# Fitting a minibinder to a charged sheet

A surface built from β-strands poses an awkward chemical problem. On this face of the Bacteroidota UPF0311 protein DTQ70_10570, glutamates, lysines and an arginine lie among aromatic and aliphatic side chains. A binder has to cover the greasy groups while compensating the polar ones for the water they lose.

The target sequence: MEFEFAFELRVEVADIQFMGDTHRGNRRMIPITGGTFEGPAIKGKIQAGGYDWQVIRTDGVAELDARYVLQTDDGALITIVNQGLRRGPAEVMKRLSEGKEVDPSEYYFRSIPVFETADPKYVWLSQSVFVATGIRKPDKVMIQVYKIN

The starting binder, a helical minibinder of 92 residues: SNKALEKQASKYLKKLKDEGFDEELFRQIAVLIVVMSRQDPKKAEKYIKKLAKIVGIDEKEIKDAVEEIVKKDDSDSIKLMDEFVEKVAKKR

Backbone model:
């Protein structure tokens, strides 16, 4: 099983909206305000209006559920549902929550993005399994997407 | 992973060396180097050196452009990449 780099998402985000502790955990939502993506075979912009619907579990694991739309430079629309996990030592996660720069080797951030598009040029996104690694920054999320071959 | 990025970068660098300068291929390599630099800057320097030698431009020029693009990491990063690629293409 081999991994091939597909593209990087540079997801711009707004301030976290906190719903507090619910029966499912500590609920929050992160609005997605824009961004860009680029790889060897694809590039474009991230549409505003998406969100990441997160819950922080009682064991400290963040469950990620980001949903948004990509628009390629040639006009194709691609939906993405990116579900995954982010976890790390409590002191590291505290620095992330405070908006501090944190080395990505200090935490676990992995996801499984799923794509959908009607554009024949980009249907290859729906014909393979993809995995991603992420870097959480104060005002954006960098997501590096790999195709499993 | 870094191994996947290195394998792809090496493959594209060999193609650029063997076939001569191509603006699209140069951009593809630069994108891989930027992504690699976010994960492991020291490893990215190895591929910056290789790219500079193949295209015949100053290693510092590529390094400076990659660092600027890495710092921006937003909608400006595509514009910065466009400007860098255009600048290199004009020197060729």
């Amino acid at each position: 099983m081999e991994f091939e780099f597909a593209f990087e998402l540079r997801v711009e985000v707004a301030d976290i909206q906190f719903m507090g502790d619910t029966h499912r955990g500590n609920r929050r939502m992160i609005p997605i305000t824009g961004g860009t993506f680029e790889g060897p075979a694809i590039k474009g912009k991230i549409q505003a209006g998406g969100y990441d619907w997160q819950v922080i579990r009682t064991d400290g694991v963040a469950e990620l559920d980001a949903r948004y739309v990509l628009q390629t430079d040639d006009g194709a629309l691609i939906t993405i549902v990116n579900q995954g996990l982010r976890r790390g030592p409590a002191e590291v996660m505290k620095r992330l929550s405070e908006g501090k720069e944190v080395d990505p080797s200090e935490y676990y951030f992995r996801s499984i993005p799923v794509f959908e598009t009607a554009d024949p040029k980009y249907v290859w996104l729906s014909q393979s399994v993809f995995v991603a690694t992420g870097i959480r920054k104060p005002d954006k999320v960098m997501i590096q997407v790999y195709k499993i071959n | 992973s870094n191994k996947a990025l290195e394998k792809q970068a090496s493959k594209y660098l060999k193609k650029l060396k063997d076939e001569g300068f191509d603006e699209e291929l140069f951009r593809q390599i630069a994108v891989l180097i930027v992504v690699m630099s976010r994960q492991d800057p020291k490893k990215a320097e190895k591929y910056i050196k290789k790219l500079a030698k193949i295209v015949g431009i100053d290693e510092k020029e590529i390094k400076d452009a990659v660092e600027e693009i890495v710092k921006k990491d937003d909608s400006d990063s595509i514009k910065l990449m466009d400007e860098f690629v255009e600048k290199v293409a004009k020197k060729r």

Every structure and binding outcome here is computed rather than measured. Each design is made from the current lead and compared with it, and mutations carry forward only when they improve the prediction.

## Helix 2 and its flanking contacts

The first design combines R38M, K72N and I78A. The binder's Arg38, on helix 2, forms a salt bridge with target Glu8 and lies against Met142. Its Lys72 grazes target Lys140, and its Ile78 rests on target Thr36. The variant's affinity is estimated to be far lower than that of the starting binder. No reliable bound arrangement emerges, so although losing the salt bridge is a plausible cause, the three effects cannot be separated.

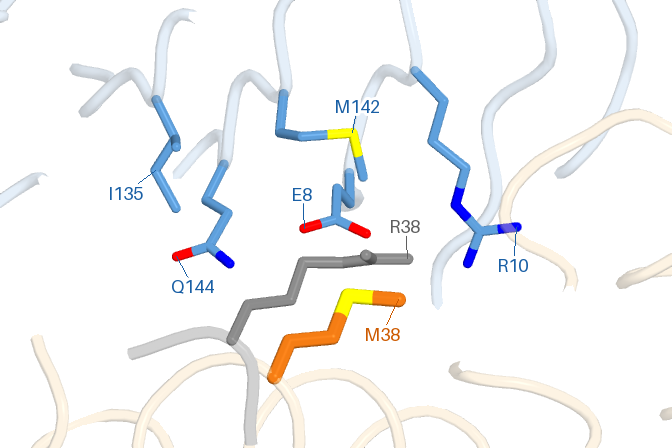
R38M is shown with the old side chain in gray, the new one in orange, and target residues including Glu8, Arg10 and Met142 in blue. Dashes in these pictures mark polar contacts in a single prediction; the text follows the consensus of the predictions, so the two can differ.

R38A alone trims the same arginine, which pairs with target Glu8 but also sits near the like charge of target Arg10. The model expects binding to fall. Alanine makes no lasting contact, and the binder's Asp73 loses its salt bridge to target Lys137. Arginine's reach and charge pairing seem to outweigh any repulsion.

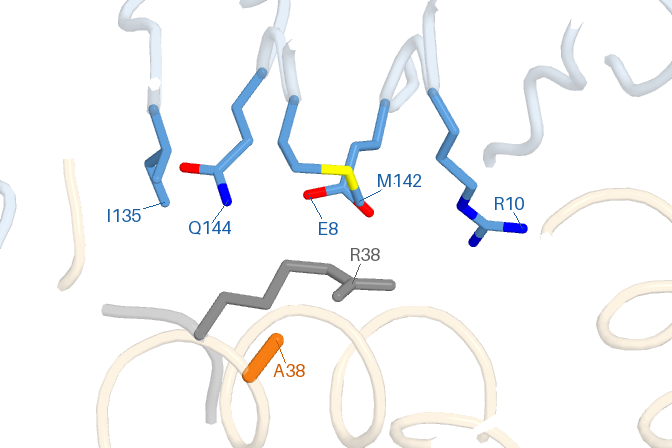
R38A is shown with target Glu8, Arg10 and Met142.

Next come A4D, V35F and I78Y. The binder's Ala4 touches target Phe3 and Tyr146, its Val35 meets Phe5, Glu8 and Gln144, and its Ile78 meets Thr36. Following these mutations, predicted binding is reduced. The new tyrosine hydrogen-bonds to the target backbone at Phe37 and Gly44, but the aspartate loses Tyr146 and the phenylalanine loses Glu8. Losses along helices 1 and 2 may outweigh the new bonds.

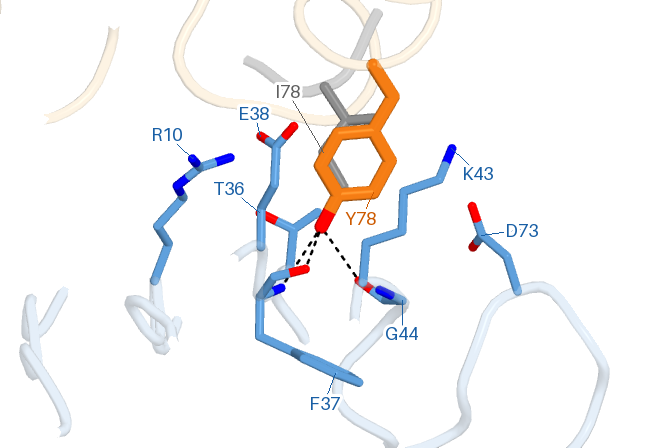
I78Y is shown with target Thr36, Phe37, Glu38, Lys43 and Gly44.

S1A, Q8M and V35I alter three binder contacts: Ser1's backbone hydrogen bond to target Tyr146, Gln8's hydrogen bond to the backbone of target Phe5, and Val35's packing. Together they are predicted to strongly disfavor binding. Isoleucine keeps valine's partners and methionine lies against target Glu4 and Phe5, but both hydrogen bonds disappear, which may account for the drop.

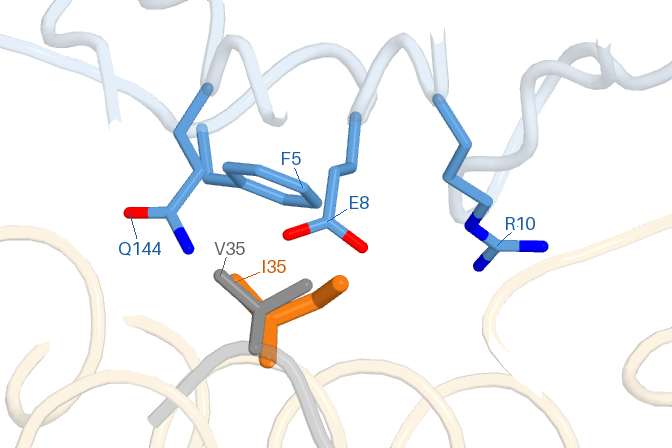
V35I is shown with target Phe5, Glu8 and Gln144.

I78Y, M81L and K91L all fall on the binder's helix 5, where Ile78 touches target Thr36, Met81 skims target Glu38 and Lys91 has no stable partner. Affinity is estimated to be lower than that of the current lead. This time the tyrosine leans on target Glu38 and hydrogen-bonds to the target's own Asp73. Both designs containing it fare worse, hinting at a poor fit, though neither isolates it.

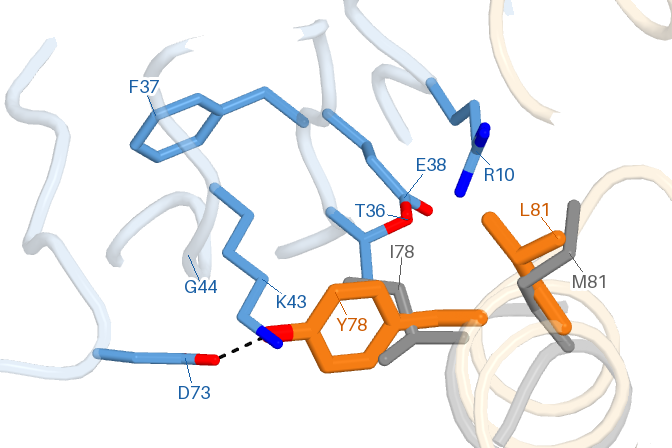
I78Y and M81L are shown with target Thr36, Glu38, Lys43 and Asp73.

## The interface glutamines

Q8I replaces the helix 1 glutamine that lies across target Glu4 and Phe5 and bonds to the latter's backbone. The model expects binding to fall sharply, and it cannot place the binder with confidence. Like methionine, isoleucine lacks glutamine's amide, so the backbone hydrogen bond probably matters.

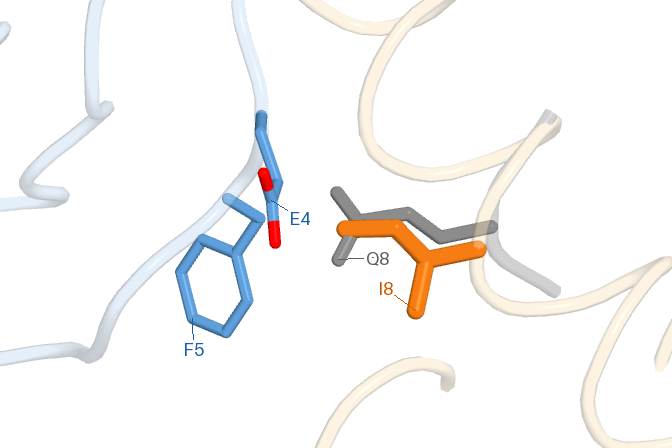
Q8I is shown with target Glu4 and Phe5.

Q28K changes a helix 2 glutamine that rests on target Pro40 and hydrogen-bonds to its backbone. Following this mutation, predicted binding is enhanced, and the design becomes the current lead. Lysine still touches Pro40 but gives up the hydrogen bond, so the contacts do not explain the gain. Longer-range attraction to this glutamate-rich face is one possibility.

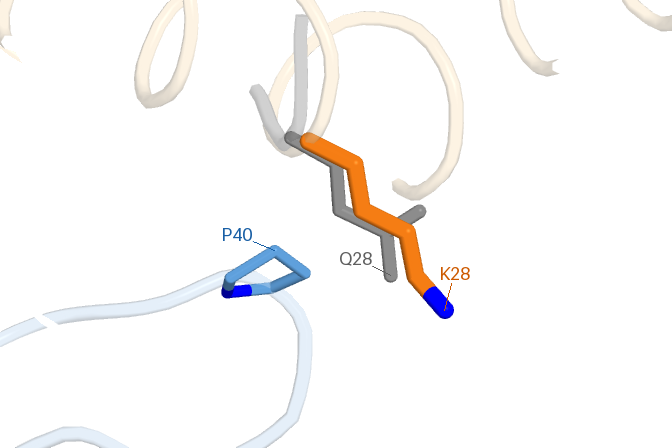
Q28K is shown with target Pro40.

Farther along helix 2, Q39F replaces a glutamine that hydrogen-bonds to target Gln144 and Tyr146. The mutation is predicted to favor binding and joins Q28K in the current lead. The ring settles against target Pro104, Ile135 and Gln144. Burying this largely nonpolar patch probably repays the lost hydrogen bonds.

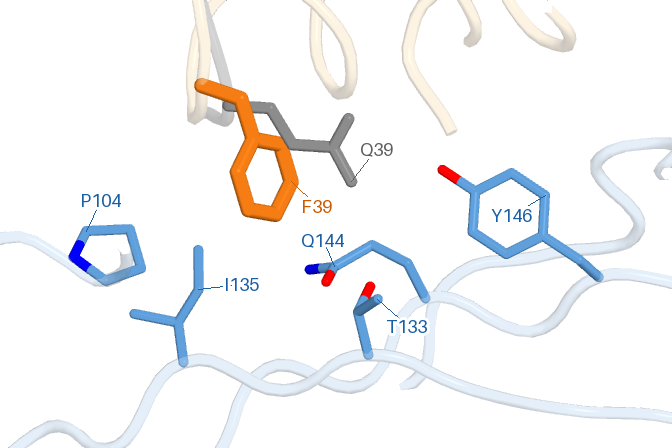
Q39F is shown with target Pro104, Ile135, Gln144 and Tyr146.

## Along the face of helix 2

R38Y, F39Q and D40N change three consecutive binder residues. Arg38 pairs with target Glu8, Phe39 covers the patch around target Ile135, and Asp40 has no regular contact. The variant's affinity is estimated to be far lower than that of the current lead. Tyrosine touches Glu8 without a salt bridge, and glutamine holds only target Gln144. Losing both the charge pair and the nonpolar cover is the likely cost.

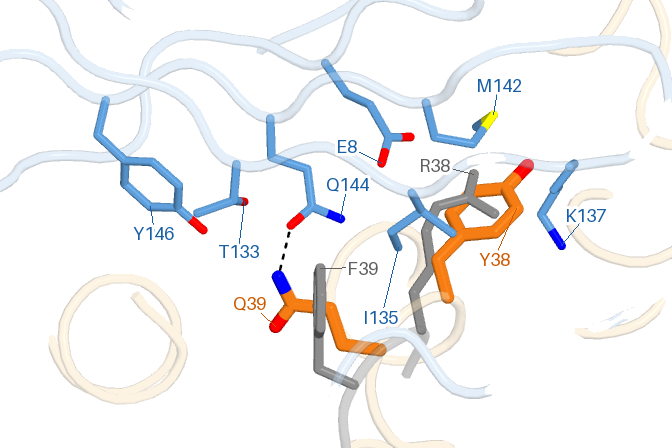
R38Y and F39Q are shown with target Glu8, Ile135, Met142 and Gln144.

Another design brings together S1V, V31R and M81H. The binder's Ser1 touches target Tyr146, its Val31 sits on Glu38 and Gly39, and its Met81 brushes Glu38. The model expects binding to fall steeply. The new arginine forms salt bridges with target Glu8 and Glu38, while the binder's Arg27 loses its own bridge to Glu38 and its Tyr12 leaves target Pro40. A long side chain here may displace useful neighbors, though the other mutations could contribute.

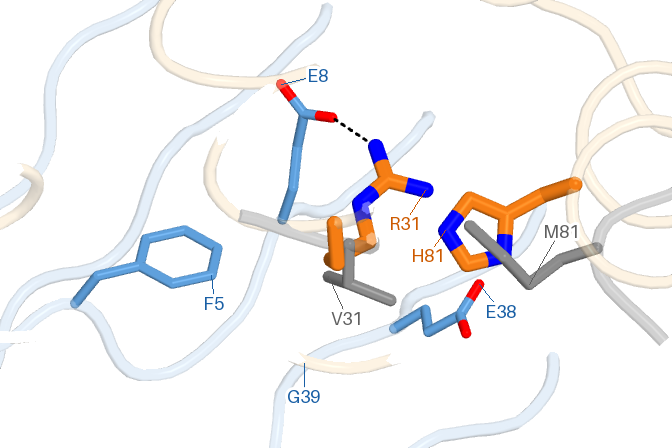
V31R and M81H are shown with target Glu8, Glu38 and Gly39.

## The loop leading into helix 5

D73S removes a charge from the binder's loop, where Asp73 pairs with target Lys137, bonds through its backbone to Lys140 and touches Met142. Following this mutation, predicted binding is essentially unaltered, and the lead stays. Serine only grazes Lys140, but the binder's Asp74 gains a backbone hydrogen bond to target Thr36, perhaps in compensation.

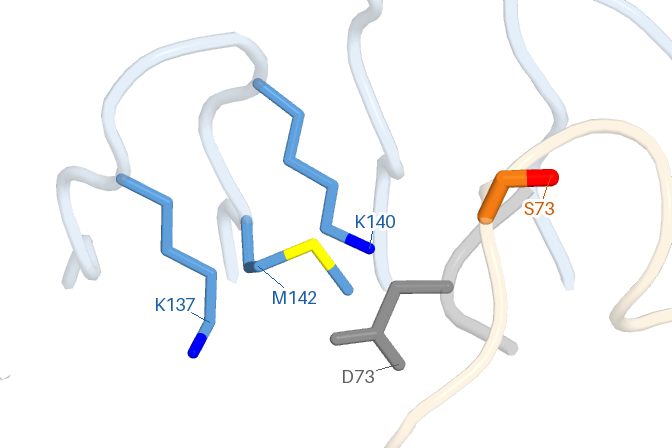
D73S is shown with target Lys137, Lys140 and Met142.

D74E lengthens the neighboring aspartate, which makes only glancing contact with target Glu12, Thr36 and Lys140. Its computed influence on binding is about neutral, so it is not kept. Glutamate reaches target Arg10 and Met142 and forms a salt bridge with Lys140, while the binder's Asp73 loses its bridge to target Lys137. The loop appears to trade one charge pair for another.

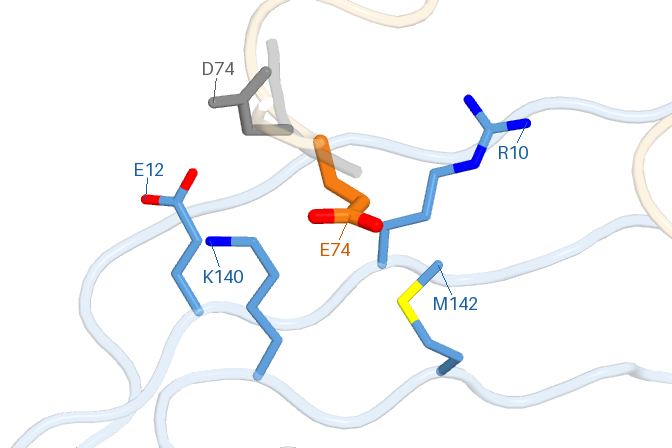
D74E is shown with target Arg10, Glu12, Lys140 and Met142.

D73S returns alongside D76G and I78N. In the lead, Asp73 engages target Lys137, Lys140 and Met142, Asp76 has no steady partner, and Ile78 rests on target Thr36. Affinity is estimated to be higher, and all three mutations enter the current lead. Asparagine keeps the Thr36 contact and hydrogen-bonds to target Arg10 and the backbone of Phe37 and Gly44, while serine retains the backbone bond to Lys140. A compact amide seems suited to this polar spot, but glycine may also help the loop adjust, so the credit belongs to the set.

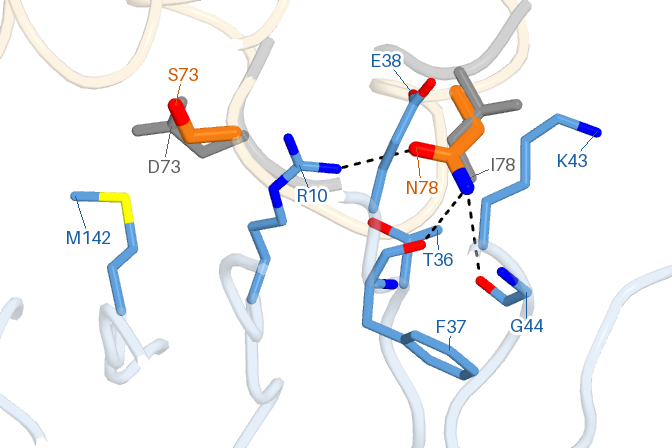
I78N and D73S are shown with target Arg10, Thr36, Phe37, Gly44 and Met142.

## Size and charge on helix 2

R38Y now appears alone, replacing the arginine that pairs with target Glu8 and lies against Ile135 and Met142. The model expects binding to fall. Tyrosine touches all three and even hydrogen-bonds to Glu8. Since those partners survive, the missing positive charge is the likely cause, consistent with the methionine and alanine designs.

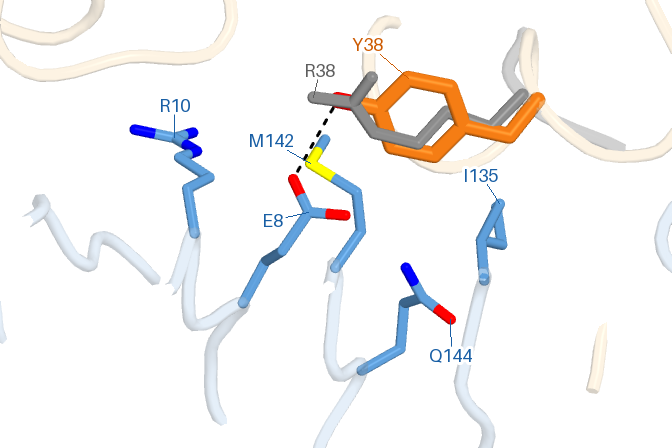
R38Y is shown with target Glu8, Ile135 and Met142.

V31I adds one carbon to the binder valine resting on target Glu38. Following this mutation, predicted binding is reduced. Isoleucine also reaches target Gly39, but the binder's Tyr12, Arg27 and Asn78 lose their packing against target Pro40, Lys43 and Thr36, respectively. As with arginine, extra bulk here may disturb the surrounding fit.

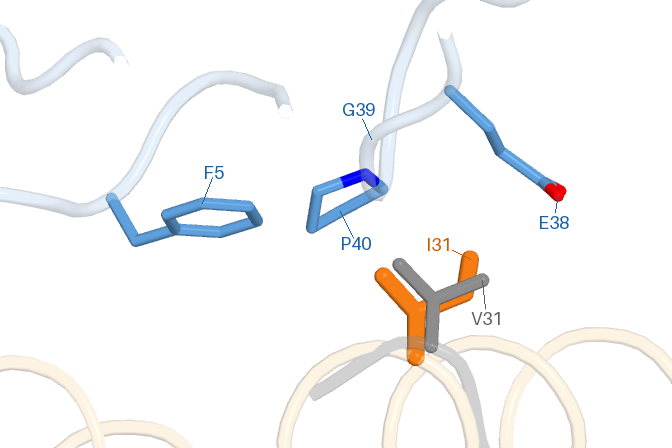
V31I is shown with target Glu38, Gly39 and Pro40.

K28Q restores the original glutamine in place of the lysine lying against target Pro40. The mutation is predicted to strongly disfavor binding. The hydrogen bond to Pro40's backbone returns, while the binder's Arg27 and Asp74 slip away from target Lys43 and Glu12. Local contacts again explain little, but the result fits a preference for positive charge.

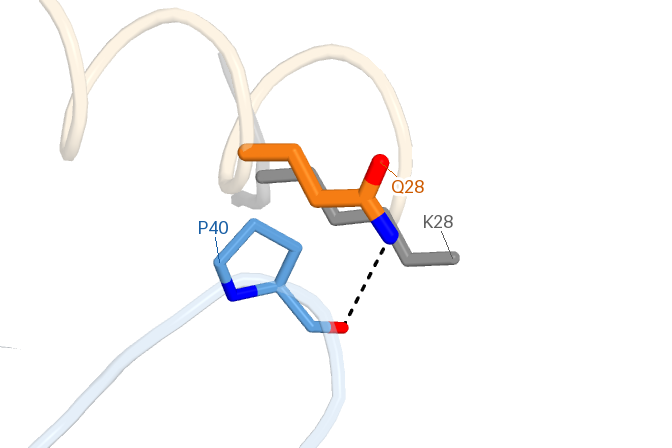
K28Q is shown with target Pro40.

S1V, K28D and V35H arrive together. The binder's Ser1 skims target Tyr146, its Lys28 touches Pro40, and its Val35 sits against Phe5 and Glu8. Affinity is estimated to be far lower than that of the current lead. Aspartate stays on Pro40, while histidine hydrogen-bonds to Tyr146 but loses Glu8. Either the charge reversal or a larger, polar group beside Phe5 could be responsible.

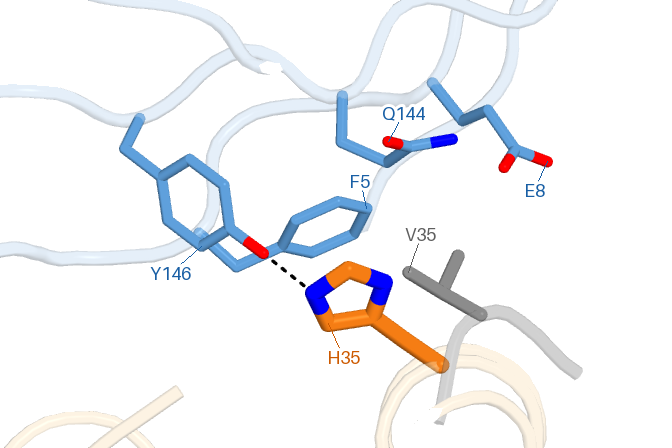
V35H is shown with target Phe5, Glu8, Gln144 and Tyr146.

A4N, F39L and K72E change the binder's Ala4, which touches target Phe3 and Tyr146, its Phe39, which covers Pro104, Ile135 and Gln144, and its Lys72, now without a stable partner. The model expects binding to fall. Asparagine loses Tyr146, and leucine makes only faint contacts. Leucine may be too small to replace the ring, although its effect is not isolated.

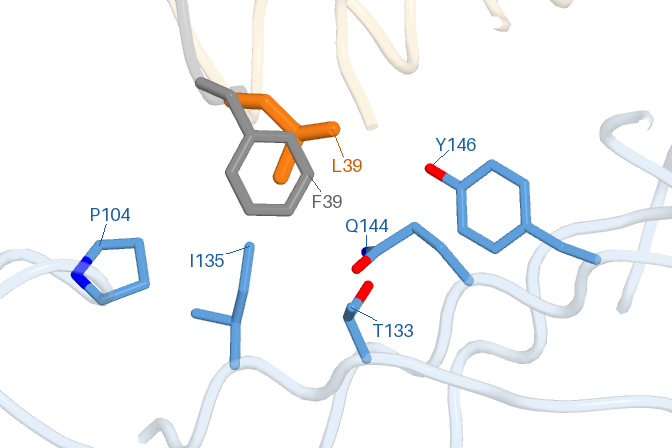
F39L is shown with target Pro104, Ile135 and Gln144.

## The whole interface

The best design carries Q28K, Q39F, D73S, D76G and I78N. Its predicted binding is far better than that of the starting binder, and its interface is modelled with confidence.

Its sequence: SNKALEKQASKYLKKLKDEGFDEELFRKIAVLIVVMSRFDPKKAEKYIKKLAKIVGIDEKEIKDAVEEIVKKSDSGSNKLMDEFVEKVAKKR

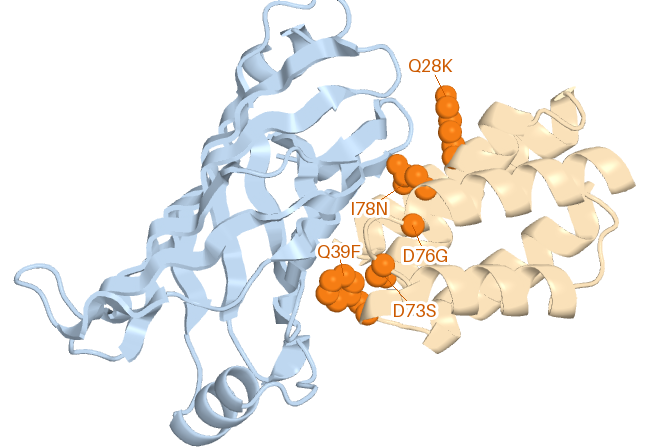
The final complex is shown with the target in pale blue, the binder in pale orange and the side chains that differ from the start as orange spheres.

The predictions favor an interface carried by the binder's helix 2, with lysine at position 28, arginine at 38 to pair with target Glu8, and phenylalanine at 39 to cover target Pro104 and Ile135. Between them, a small valine is preferred at 31 and probably at 35, which changes only in combinations. The binder's Arg27, never mutated, adds a salt bridge to target Glu38.

On the flanks, the predictions favor amides that bond to the target's backbone: Gln8 on helix 1 and Asn78 on helix 5, the latter together with Ser73 and Gly76. They argue against hydrophobic replacements at binder position 8, neutral residues at 38, extra bulk at 31 and losing the positive charge at 28. New salt bridges bring no predicted gain in the designs where they merely displace existing ones.